A small binder against a response regulatory domain: reading the interface one substitution at a time

Target, a response regulatory domain-containing protein from Actinomycetes: MSASVLIVEDDVQIARALLVNLRARGYRTLHAATGVQCLQLAADEHPDVVLLDLGLPDLEGGEVIDGIRGWSTMPIIVVSARHDSHSKVDALDRGADDFVTKPFAMDELLARLRAALRRALPDPRHAVVETSDGRLRVIPQGIVRRFQSQPRAD
Starting binder, a 70-residue minibinder: SEDVAGLTLDELIRYAVDRHMEIERGGDAEEAADAVNRIVDSYFSAHPELMSPDNPAYYEVQSRIFEELQ

Backbone model:
Amino acid sequence: MSASVLIVEDDVQIARALLVNLRARGYRTLHAATGVQCLQLAADEHPDVVLLDLGLPDLEGGEVIDGIRGWSTMPIIVVSARHDSHSKVDALDRGADDFVTKPFAMDELLARLRAALRRALPDPRHAVVETSDGRLRVIPQGIVRRFQSQPRAD
Amino acid sequence: SEDVAGLTLDELIRYAVDRHMEIERGGDAEEAADAVNRIVDSYFSAHPELMSPDNPAYYEVQSRIFEELQ
Repeated sequence: MSASVLIVEDDVQIARALLVNLRARGYRTLHAATGVQCLQLAADEHPDVVLLDLGLPDLEGGEVIDGIRGWSTMPIIVVSARHDSHSKVDALDRGADDFVTKPFAMDELLARLRAALRRALPDPRHAVVETSDGRLRVIPQGIVRRFQSQPRAD
Repeated sequence: SEDVAGLTLDELIRYAVDRHMEIERGGDAEEAADAVNRIVDSYFSAHPELMSPDNPAYYEVQSRIFEELQ
């Protein structure tokens, strides 16, 4: 079963470049041009990873991250033209898993995508596991999302 | 790697398509796609003026190469 990638990008040329590169490598692709479409497709289609542009026309990227994190731990890689450390830190603090600055080398983005899929926490409907031979599998896990308390030092 | 820095964008696209076809003929389609990305990324590393958020050349080149291979 090939992994699915939700591309969230309103720039047609960037979205097309991502789509053709991902398809060439066997990924299934979904595309949203707005934050609202992203939230709808994420909930309806349960992609294995989201590539999220912060420069969306309708919602701030942080709102999109928050919306997904309300119900899912699916990997989110932010792809943004902004270099400032405030934007990067804010995205990561809200739950993004990685941040890539435009313009990006396609090989670097693809490597980060593979890494995110390897480290993914279970989606309520999917789990990604690495077998002893290094392959990644997507396994249906039902609708239950695990919520674990973390040790705290007081 | 190869000196592609002196090519025009049209020459770059032709070179990458030809290289992809050569490797794919050897039976490794994923390596062929990886070779395209290395060629294109090498070119744009040598032309940092073309790597701007306001300039779609990088993404257009990527799209044109893979569309030609369809």

Domains of this family are best known as the receiver parts of bacterial two-component signalling systems. The site considered here had two parts. One was a face of a target helix, with Q13, I14, R16, A17, V20, N21, A24 and R25. The other was the loop P103, F104 and A105, which led into a second helix carrying M106, D107 and L110. The surface was therefore mixed: small nonpolar residues, an aromatic ring, two arginines on one side and an aspartate on the other.

Every structure and every outcome below was computed; none was measured, and whether any of these designs binds in reality is unknown. Each variant was compared with the template, meaning the best-ranked design up to that point. The model did not place the starting binder on the target with any confidence, so its contacts could not be read.

The first variant carried Y59→R, in the binder's third helix. It exchanged an aromatic side chain for a long, positively charged one. What Y59 touched beforehand was unknown, for want of a reliable placement. The variant ranked worse in the predictions, and the template was kept. R59 had no dependable position either, so the contacts offered no explanation.

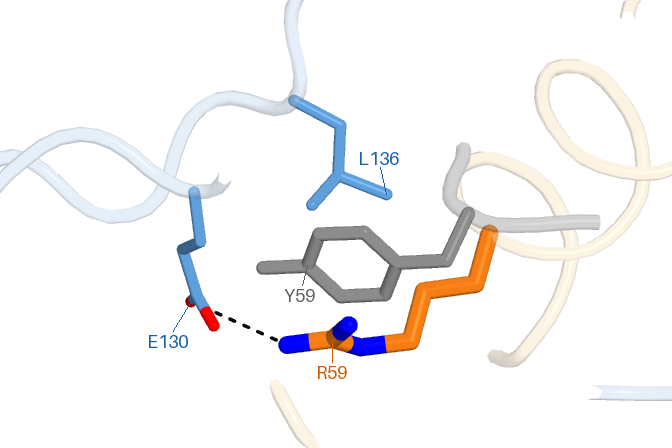
Close-up of Y59→R, with the old side chain gray, the new one orange and target residues E130 and L136 blue; the old binder is laid onto the new pose. Throughout, dashed lines are the polar contacts of just the one model drawn; the text counts only contacts that most of the models share.

The next variant combined three substitutions: A33→S in helix 2, M51→F in the loop between helices 2 and 3, and Y58→Q in helix 3. None of the three original residues had a readable contact. Together the changes were predicted to be deleterious, and none was carried forward. The placement remained uncertain, so the loss could not be assigned to any one of them.

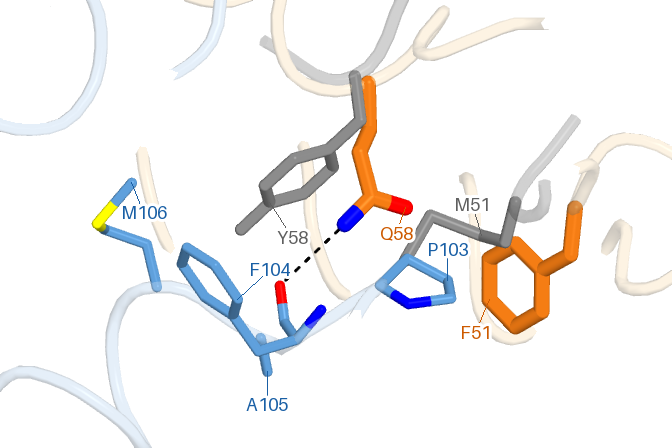
Close-up of Y58→Q and M51→F, with target residues P103, F104, A105 and M106.

Y58→S was then tried alone on the same template, replacing a large aromatic side chain with a small polar one. The modelled interaction got weaker, and Y58 stayed. With no trustworthy pose before or after, the contacts were silent, though the loss of size and aromaticity may have mattered.

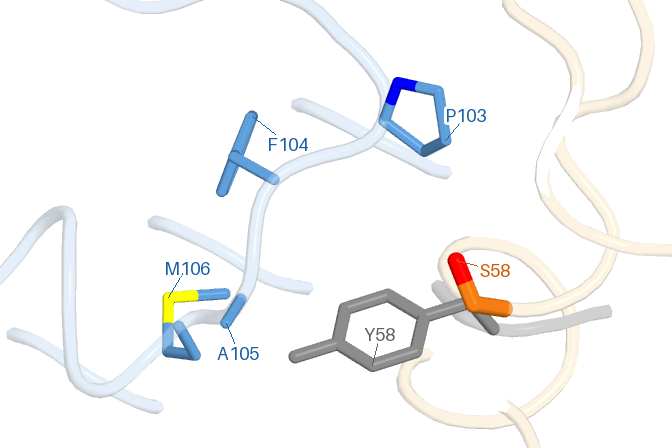
Close-up of Y58→S, with target residues P103, F104, A105 and M106.

M51→F was also tested by itself. It put an aromatic ring in place of a flexible, nonpolar chain in the loop, where M51 had no readable contact. This variant ranked better and became the new template, so F51 was carried forward. F51 now rested against the target's P103 and F104. A plausible reason is that a flat ring suits a proline and another ring. The result also suggested that M51→F was not, by itself, the source of the earlier triple variant's loss.

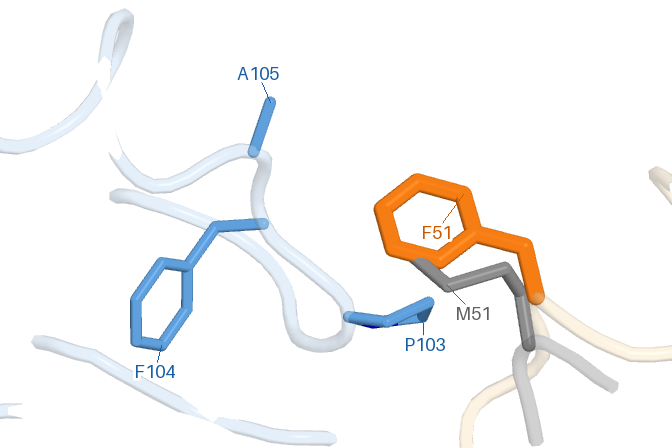
Close-up of M51→F, with target residues P103, F104 and A105.

S52→Y enlarged the neighbouring loop residue, which had only brushed the target's P103. On this template the variant ranked lower, and S52 was retained. Y52 made no firmer contact with P103 than the serine had. Elsewhere, D41 gained a hydrogen bond to the backbone of M106, while P53 and D54 reached K102, D54 through a salt bridge. Against that, Y59 lost its contact with F104 and E60 lost its contact with Q13. Those losses may have outweighed the gains.

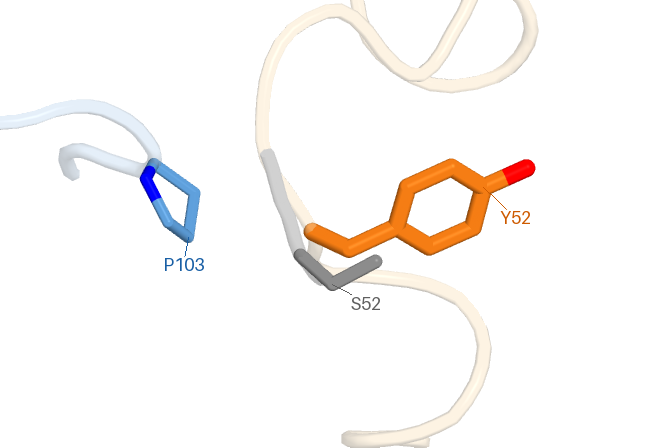
Close-up of S52→Y, with target residue P103.

E67→D shortened an acidic side chain in helix 3 that formed a salt bridge with the target's R16. The change was predicted to be neutral, and E67 was kept in the template. D67 still paired with R16, which fits the idea that the negative charge counted for more here than the length of the chain.

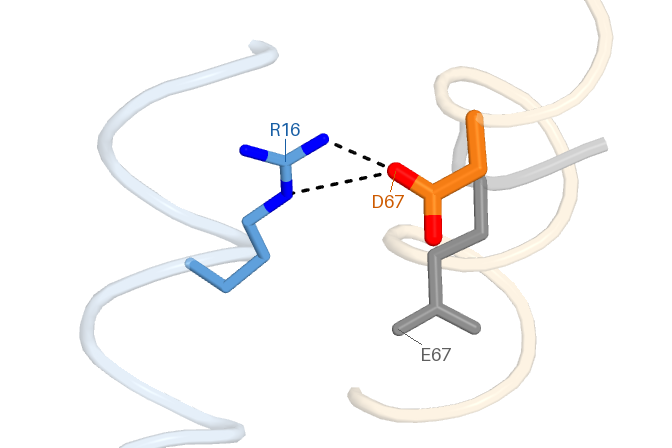
Close-up of E67→D, with target residue R16.

P56→S changed the first residue of helix 3, which had no steady contact with the target. The variant ranked far worse, and P56 remained. The confident placement was lost altogether. Since P56 had touched nothing steadily, the contacts did not explain so large a drop.

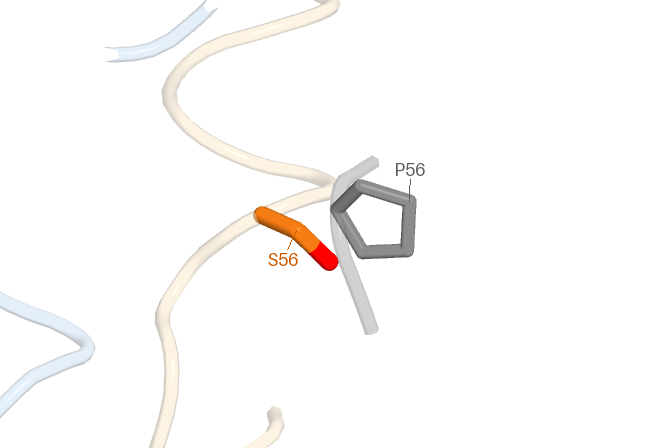
Close-up of P56→S, with the variant laid onto the earlier design's pose; no target residue is close enough to be drawn.

Another variant joined A33→T and S45→R in helix 2 with Q62→Y in helix 3. A33 had lightly touched A24 and R25, S45 had no steady contact, and Q62 had hydrogen-bonded to N21. The combination was predicted to be damaging, and all three substitutions were set aside. T33 now lay against N21 and A24, and Y62 against A17 and M106, but R45 found no steady partner. E67 also lost its salt bridge with R16, and that lost charge pairing may have contributed.

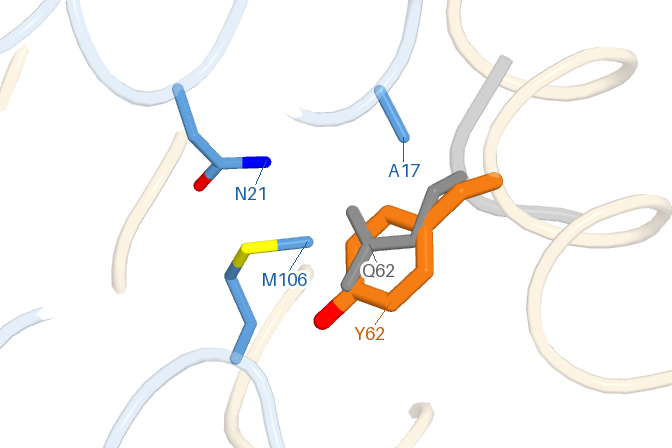
Close-up of Q62→Y, with target residues A17, N21 and M106.

Three helix 3 substitutions were then made together: P56→S, Q62→Y and S63→I. P56 still had no steady contact, Q62 hydrogen-bonded to N21, and S63 only grazed Q13, R16 and A17. The modelled interaction got much stronger, and all three were carried forward in a new template. S56 now hydrogen-bonded to Q13 through both its backbone and its side chain. Y62 lay against N21 and M106, and I63 made firm contact with Q13, R16 and A17. In helix 2, A33 settled on R25, and N37 exchanged its contact with M106 for a hydrogen bond to R25. P53 and E60 let go of P103 and Q13. Larger side chains at 62 and 63 probably covered more of the target helix, but the three effects could not be separated. P56→S had been harmful alone on the earlier template, so its value seemed to depend on its surroundings.

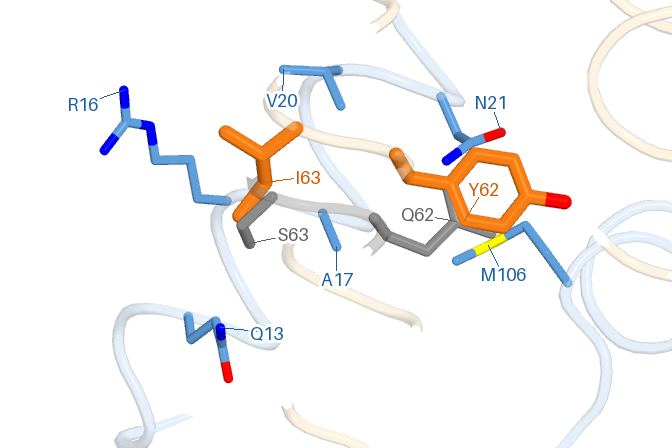
Close-up of S63→I and Q62→Y, with target residues Q13, R16, A17, V20, N21 and M106.

S52→Y was tried again, now on this new template, where S52 still only skimmed P103. This time the variant ranked better, and Y52 was carried forward. The tyrosine now rested firmly on P103, a reasonable match between an aromatic ring and a proline. The same substitution had ranked lower on the earlier template, so its benefit appeared to depend on how the rest of the binder sat.

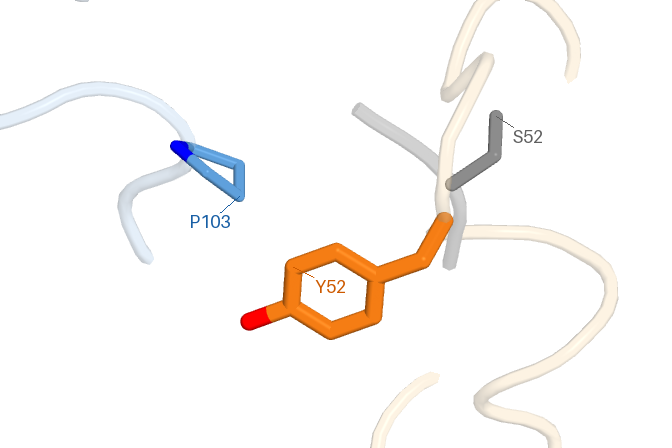
Close-up of S52→Y, with target residue P103.

The next variant trimmed three aromatic residues: F51→L, Y59→V and Y62→F. F51 lay on P103 and F104, Y59 on Q13, I14 and A17, and Y62 on N21 and M106. The combination was predicted to be strongly deleterious, and the template kept all three originals. The model no longer gave a dependable placement. Lost aromatic surface at 51 and 59 is a likely contributor, but the shares of the three changes stayed unknown.

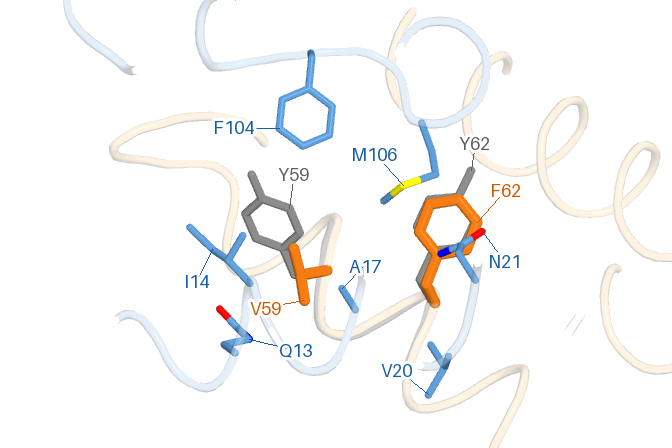
Close-up of Y59→V and Y62→F, with target residues Q13, I14, A17, V20, N21, F104 and M106; the variant is laid onto the earlier design's pose.

N37→F, D41→N and E67→D were combined next. N37 hydrogen-bonded to N21 and R25. D41 hydrogen-bonded to the backbone of M106 and D107, although its negative charge sat close to that of D107. E67 held its salt bridge with R16. This variant ranked far lower, and nothing was carried forward. The placement was lost, so no new contacts could be read. Because E67→D had been neutral alone on an earlier template, the loss of polar groups at 37 or charge at 41 is the likelier cause, though not an isolated one.

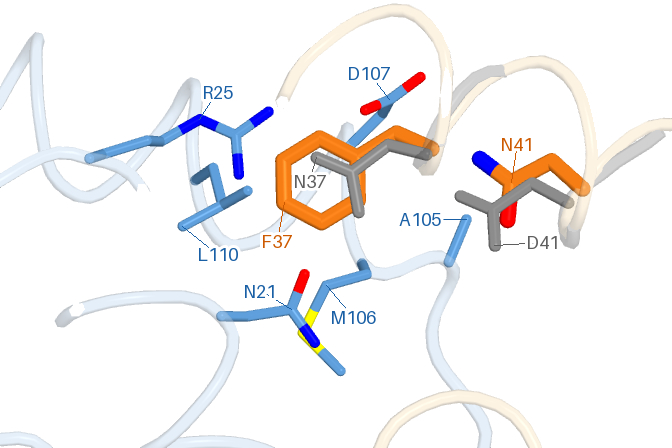
Close-up of N37→F and D41→N, with target residues N21, R25, A105, M106, D107 and L110; the variant is laid onto the earlier design's pose.

Y59→R was then repeated on the current template, where the contacts of Y59 could be read: Q13, I14 and A17. The substitution was predicted to be highly damaging, and Y59 stayed. The confident pose disappeared. A charged arginine is probably a poor replacement for an aromatic ring beside nonpolar I14 and A17, and the same change had also ranked worse at the outset.

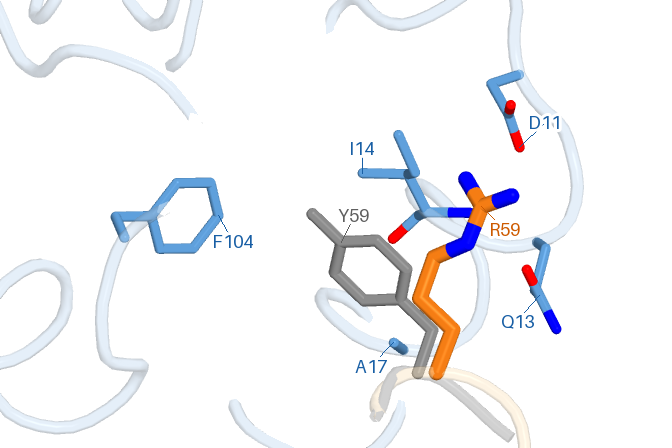
Close-up of Y59→R, with target residues D11, Q13, I14, A17 and F104; the variant is laid onto the earlier design's pose.

A further variant carried A33→T and S45→R in helix 2 and N55→P in the loop. A33 lay against A24 and R25, S45 had no steady contact, and N55 only skimmed P103. The set was predicted to be advantageous, and all three substitutions entered the template. T33 kept the contacts of the alanine, R45 formed a salt bridge with D107, and P55 rested on P103. Y58 lost its contact with M106, and I63 its contact with Q13. The new pairing of opposite charges at R45 may have helped, but the three contributions were not separated. A33→T and S45→R had also been part of an earlier variant that ranked worse.

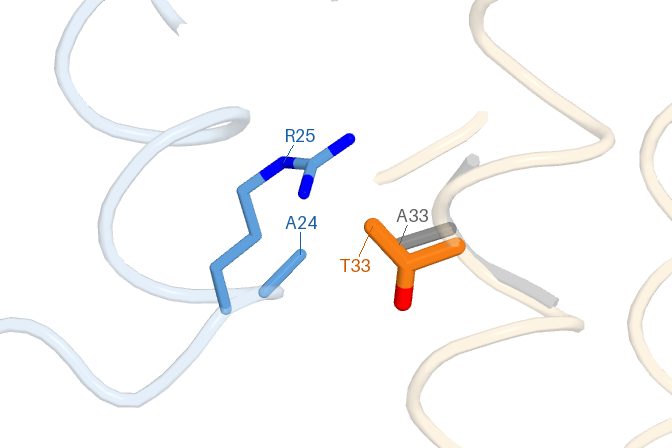
Close-up of A33→T, with target residues A24 and R25.

D41→M replaced the acidic residue that touched D107 and hydrogen-bonded to its backbone, despite the like charges close together. The modelled interaction got weaker, and D41 was retained. M41 lay against A105 instead. Y58 gained a hydrogen bond to the backbone of F104, Y59 a contact with F104, and E60 a hydrogen bond to Q13, while N37 lost its bond to R25 and F51 its contact with F104. Methionine's side chain could not replace the lost hydrogen bond, which apparently mattered more than relief from the like charge.

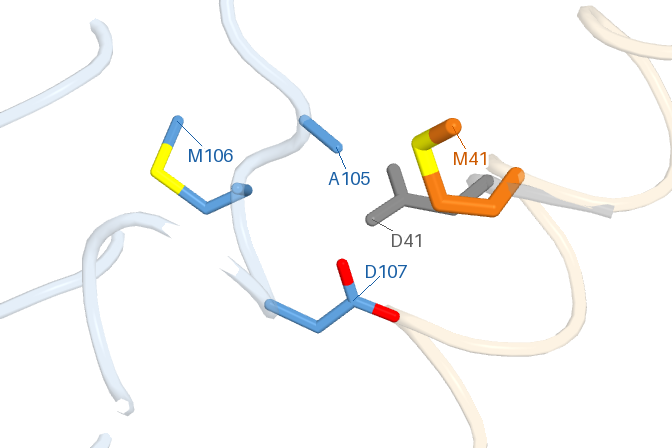
Close-up of D41→M, with target residues A105, M106 and D107.

N37→S, E60→R and E67→K came together in another variant. N37 hydrogen-bonded to N21 and R25, E60 made only slight contact with Q13, and E67 was paired with R16. The result ranked far worse, and the template was unchanged. S37 kept only the bond to R25, R60 touched Q13 as lightly as before, and K67 had no steady contact. The backbone hydrogen bond from S56 to Q13 was lost too. Placing a positive lysine near the positive R16 is one likely cause among the three changes.

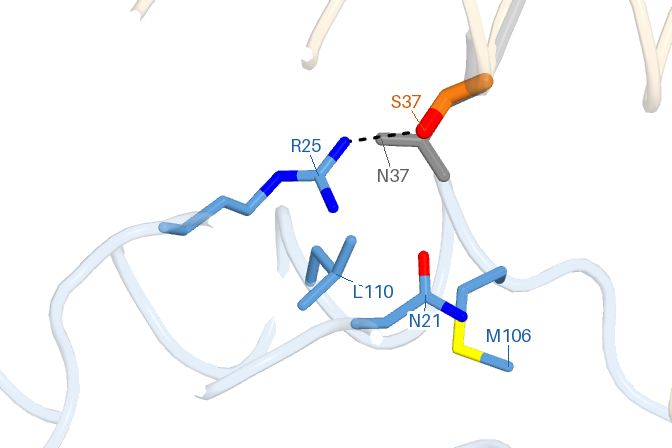
Close-up of N37→S, with target residues N21, R25, M106 and L110.

S56→P, I63→S and F66→Y altered three positions along helix 3. S56 hydrogen-bonded to Q13 through backbone and side chain, I63 lay on R16 and A17, and F66 lay on V20, N21 and A24. The variant was predicted to be severely deleterious, and all three original residues stayed. P56 had no steady contact, S63 touched only Q13, and Y66 moved to A17 and V20. T33 shifted from A24 and R25 to N21, with a hydrogen bond to R25; E30 also reached R25, but N37 lost its bond there. Lost hydrogen bonding at 56 and lost nonpolar bulk at 63 are both plausible reasons, neither one isolated.

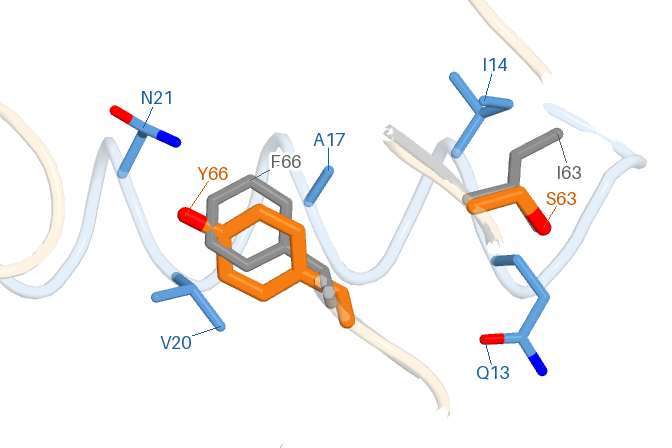
Close-up of F66→Y and I63→S, with target residues Q13, I14, A17, V20 and N21; the old binder is laid onto the new pose.

F66→L tested that helix 3 position alone, exchanging an aromatic ring for a smaller nonpolar side chain. F66 had touched V20, N21 and A24. The variant ranked far worse, and F66 was kept. L66 still lay on V20 and N21 but no longer reached A24. The smaller side chain probably covered less of the target helix, although one lost contact hardly accounts for the full size of the drop.

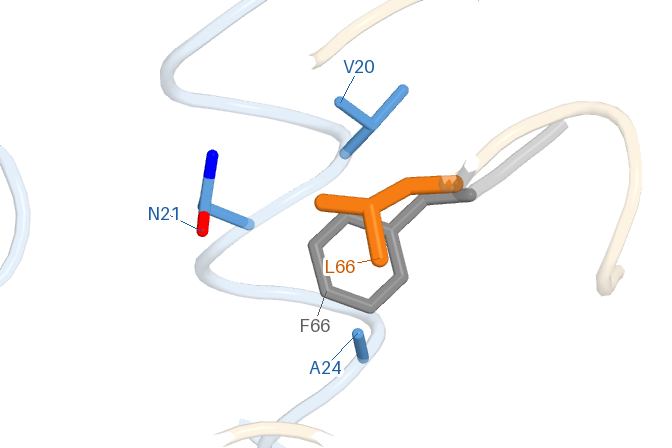
Close-up of F66→L, with target residues V20, N21 and A24.

The best design overall was therefore the template that carried M51→F, P56→S, Q62→Y, S63→I, S52→Y, A33→T, S45→R and N55→P. It ranked far better than the starting binder, and its predicted interface was a confident one.

Best design: SEDVAGLTLDELIRYAVDRHMEIERGGDAEEATDAVNRIVDSYFRAHPELFYPDPSAYYEVYIRIFEELQ

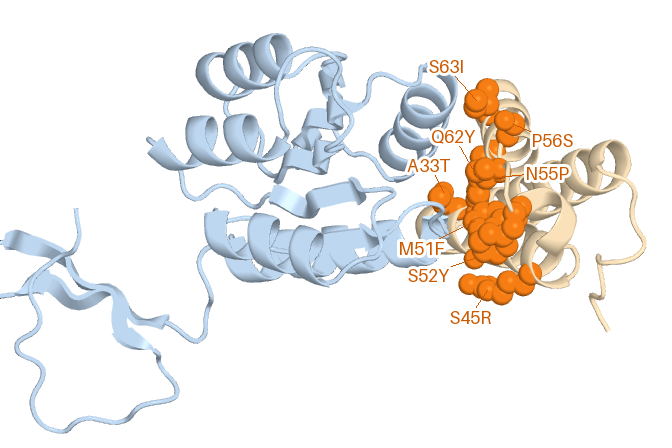
The whole final complex, with the target pale blue, the binder pale orange and the side chains that differ from the start shown as orange spheres.

Taken together, the predictions favored a binder that covered the target's helix with nonpolar and aromatic side chains and met its charged and polar edges with matching partners. The clearest requirements were at 59 and 66. Y59 lay on Q13, I14 and A17, and arginine there ranked worse on both templates tried. F66 lay on V20, N21 and A24, and leucine alone was strongly unfavorable. Tyrosine at 66 was seen only in a losing combination, so its own effect is open. I63 and Y62 added cover beside them, but their gain came jointly with S56, whose hydrogen bonds to Q13 seemed useful only in the right surroundings.

Against the P103 and F104 loop, the predictions favored an aromatic residue at 51. Tyrosine at 52 helped only once helix 3 had been changed, and proline at 55 arrived with other substitutions. Y58 was best left alone: serine there ranked worse, and in the best design the tyrosine hydrogen-bonded to the backbone of M106.

Among the polar positions, D41 was favored over methionine for its hydrogen bond to the backbone of D107, even with a like charge nearby. An acidic residue at 67 suited R16; aspartate did as well as glutamate when tested alone, while lysine appeared only in a losing combination. N37 bonded to N21 and R25, and both variants that replaced it lost badly, though always with other changes. R45 paired with D107 and D34 with R25, but the first was never tested alone and the second never tested at all.

The changes to avoid, as far as these predictions go, are a positive charge at 59, probably one facing R16 as well, and a smaller side chain at 66. A wider lesson concerns context: P56→S and S52→Y each ranked worse in one setting and belonged to an improvement in another, so a substitution rejected early may merit a second test once the surrounding interface has changed.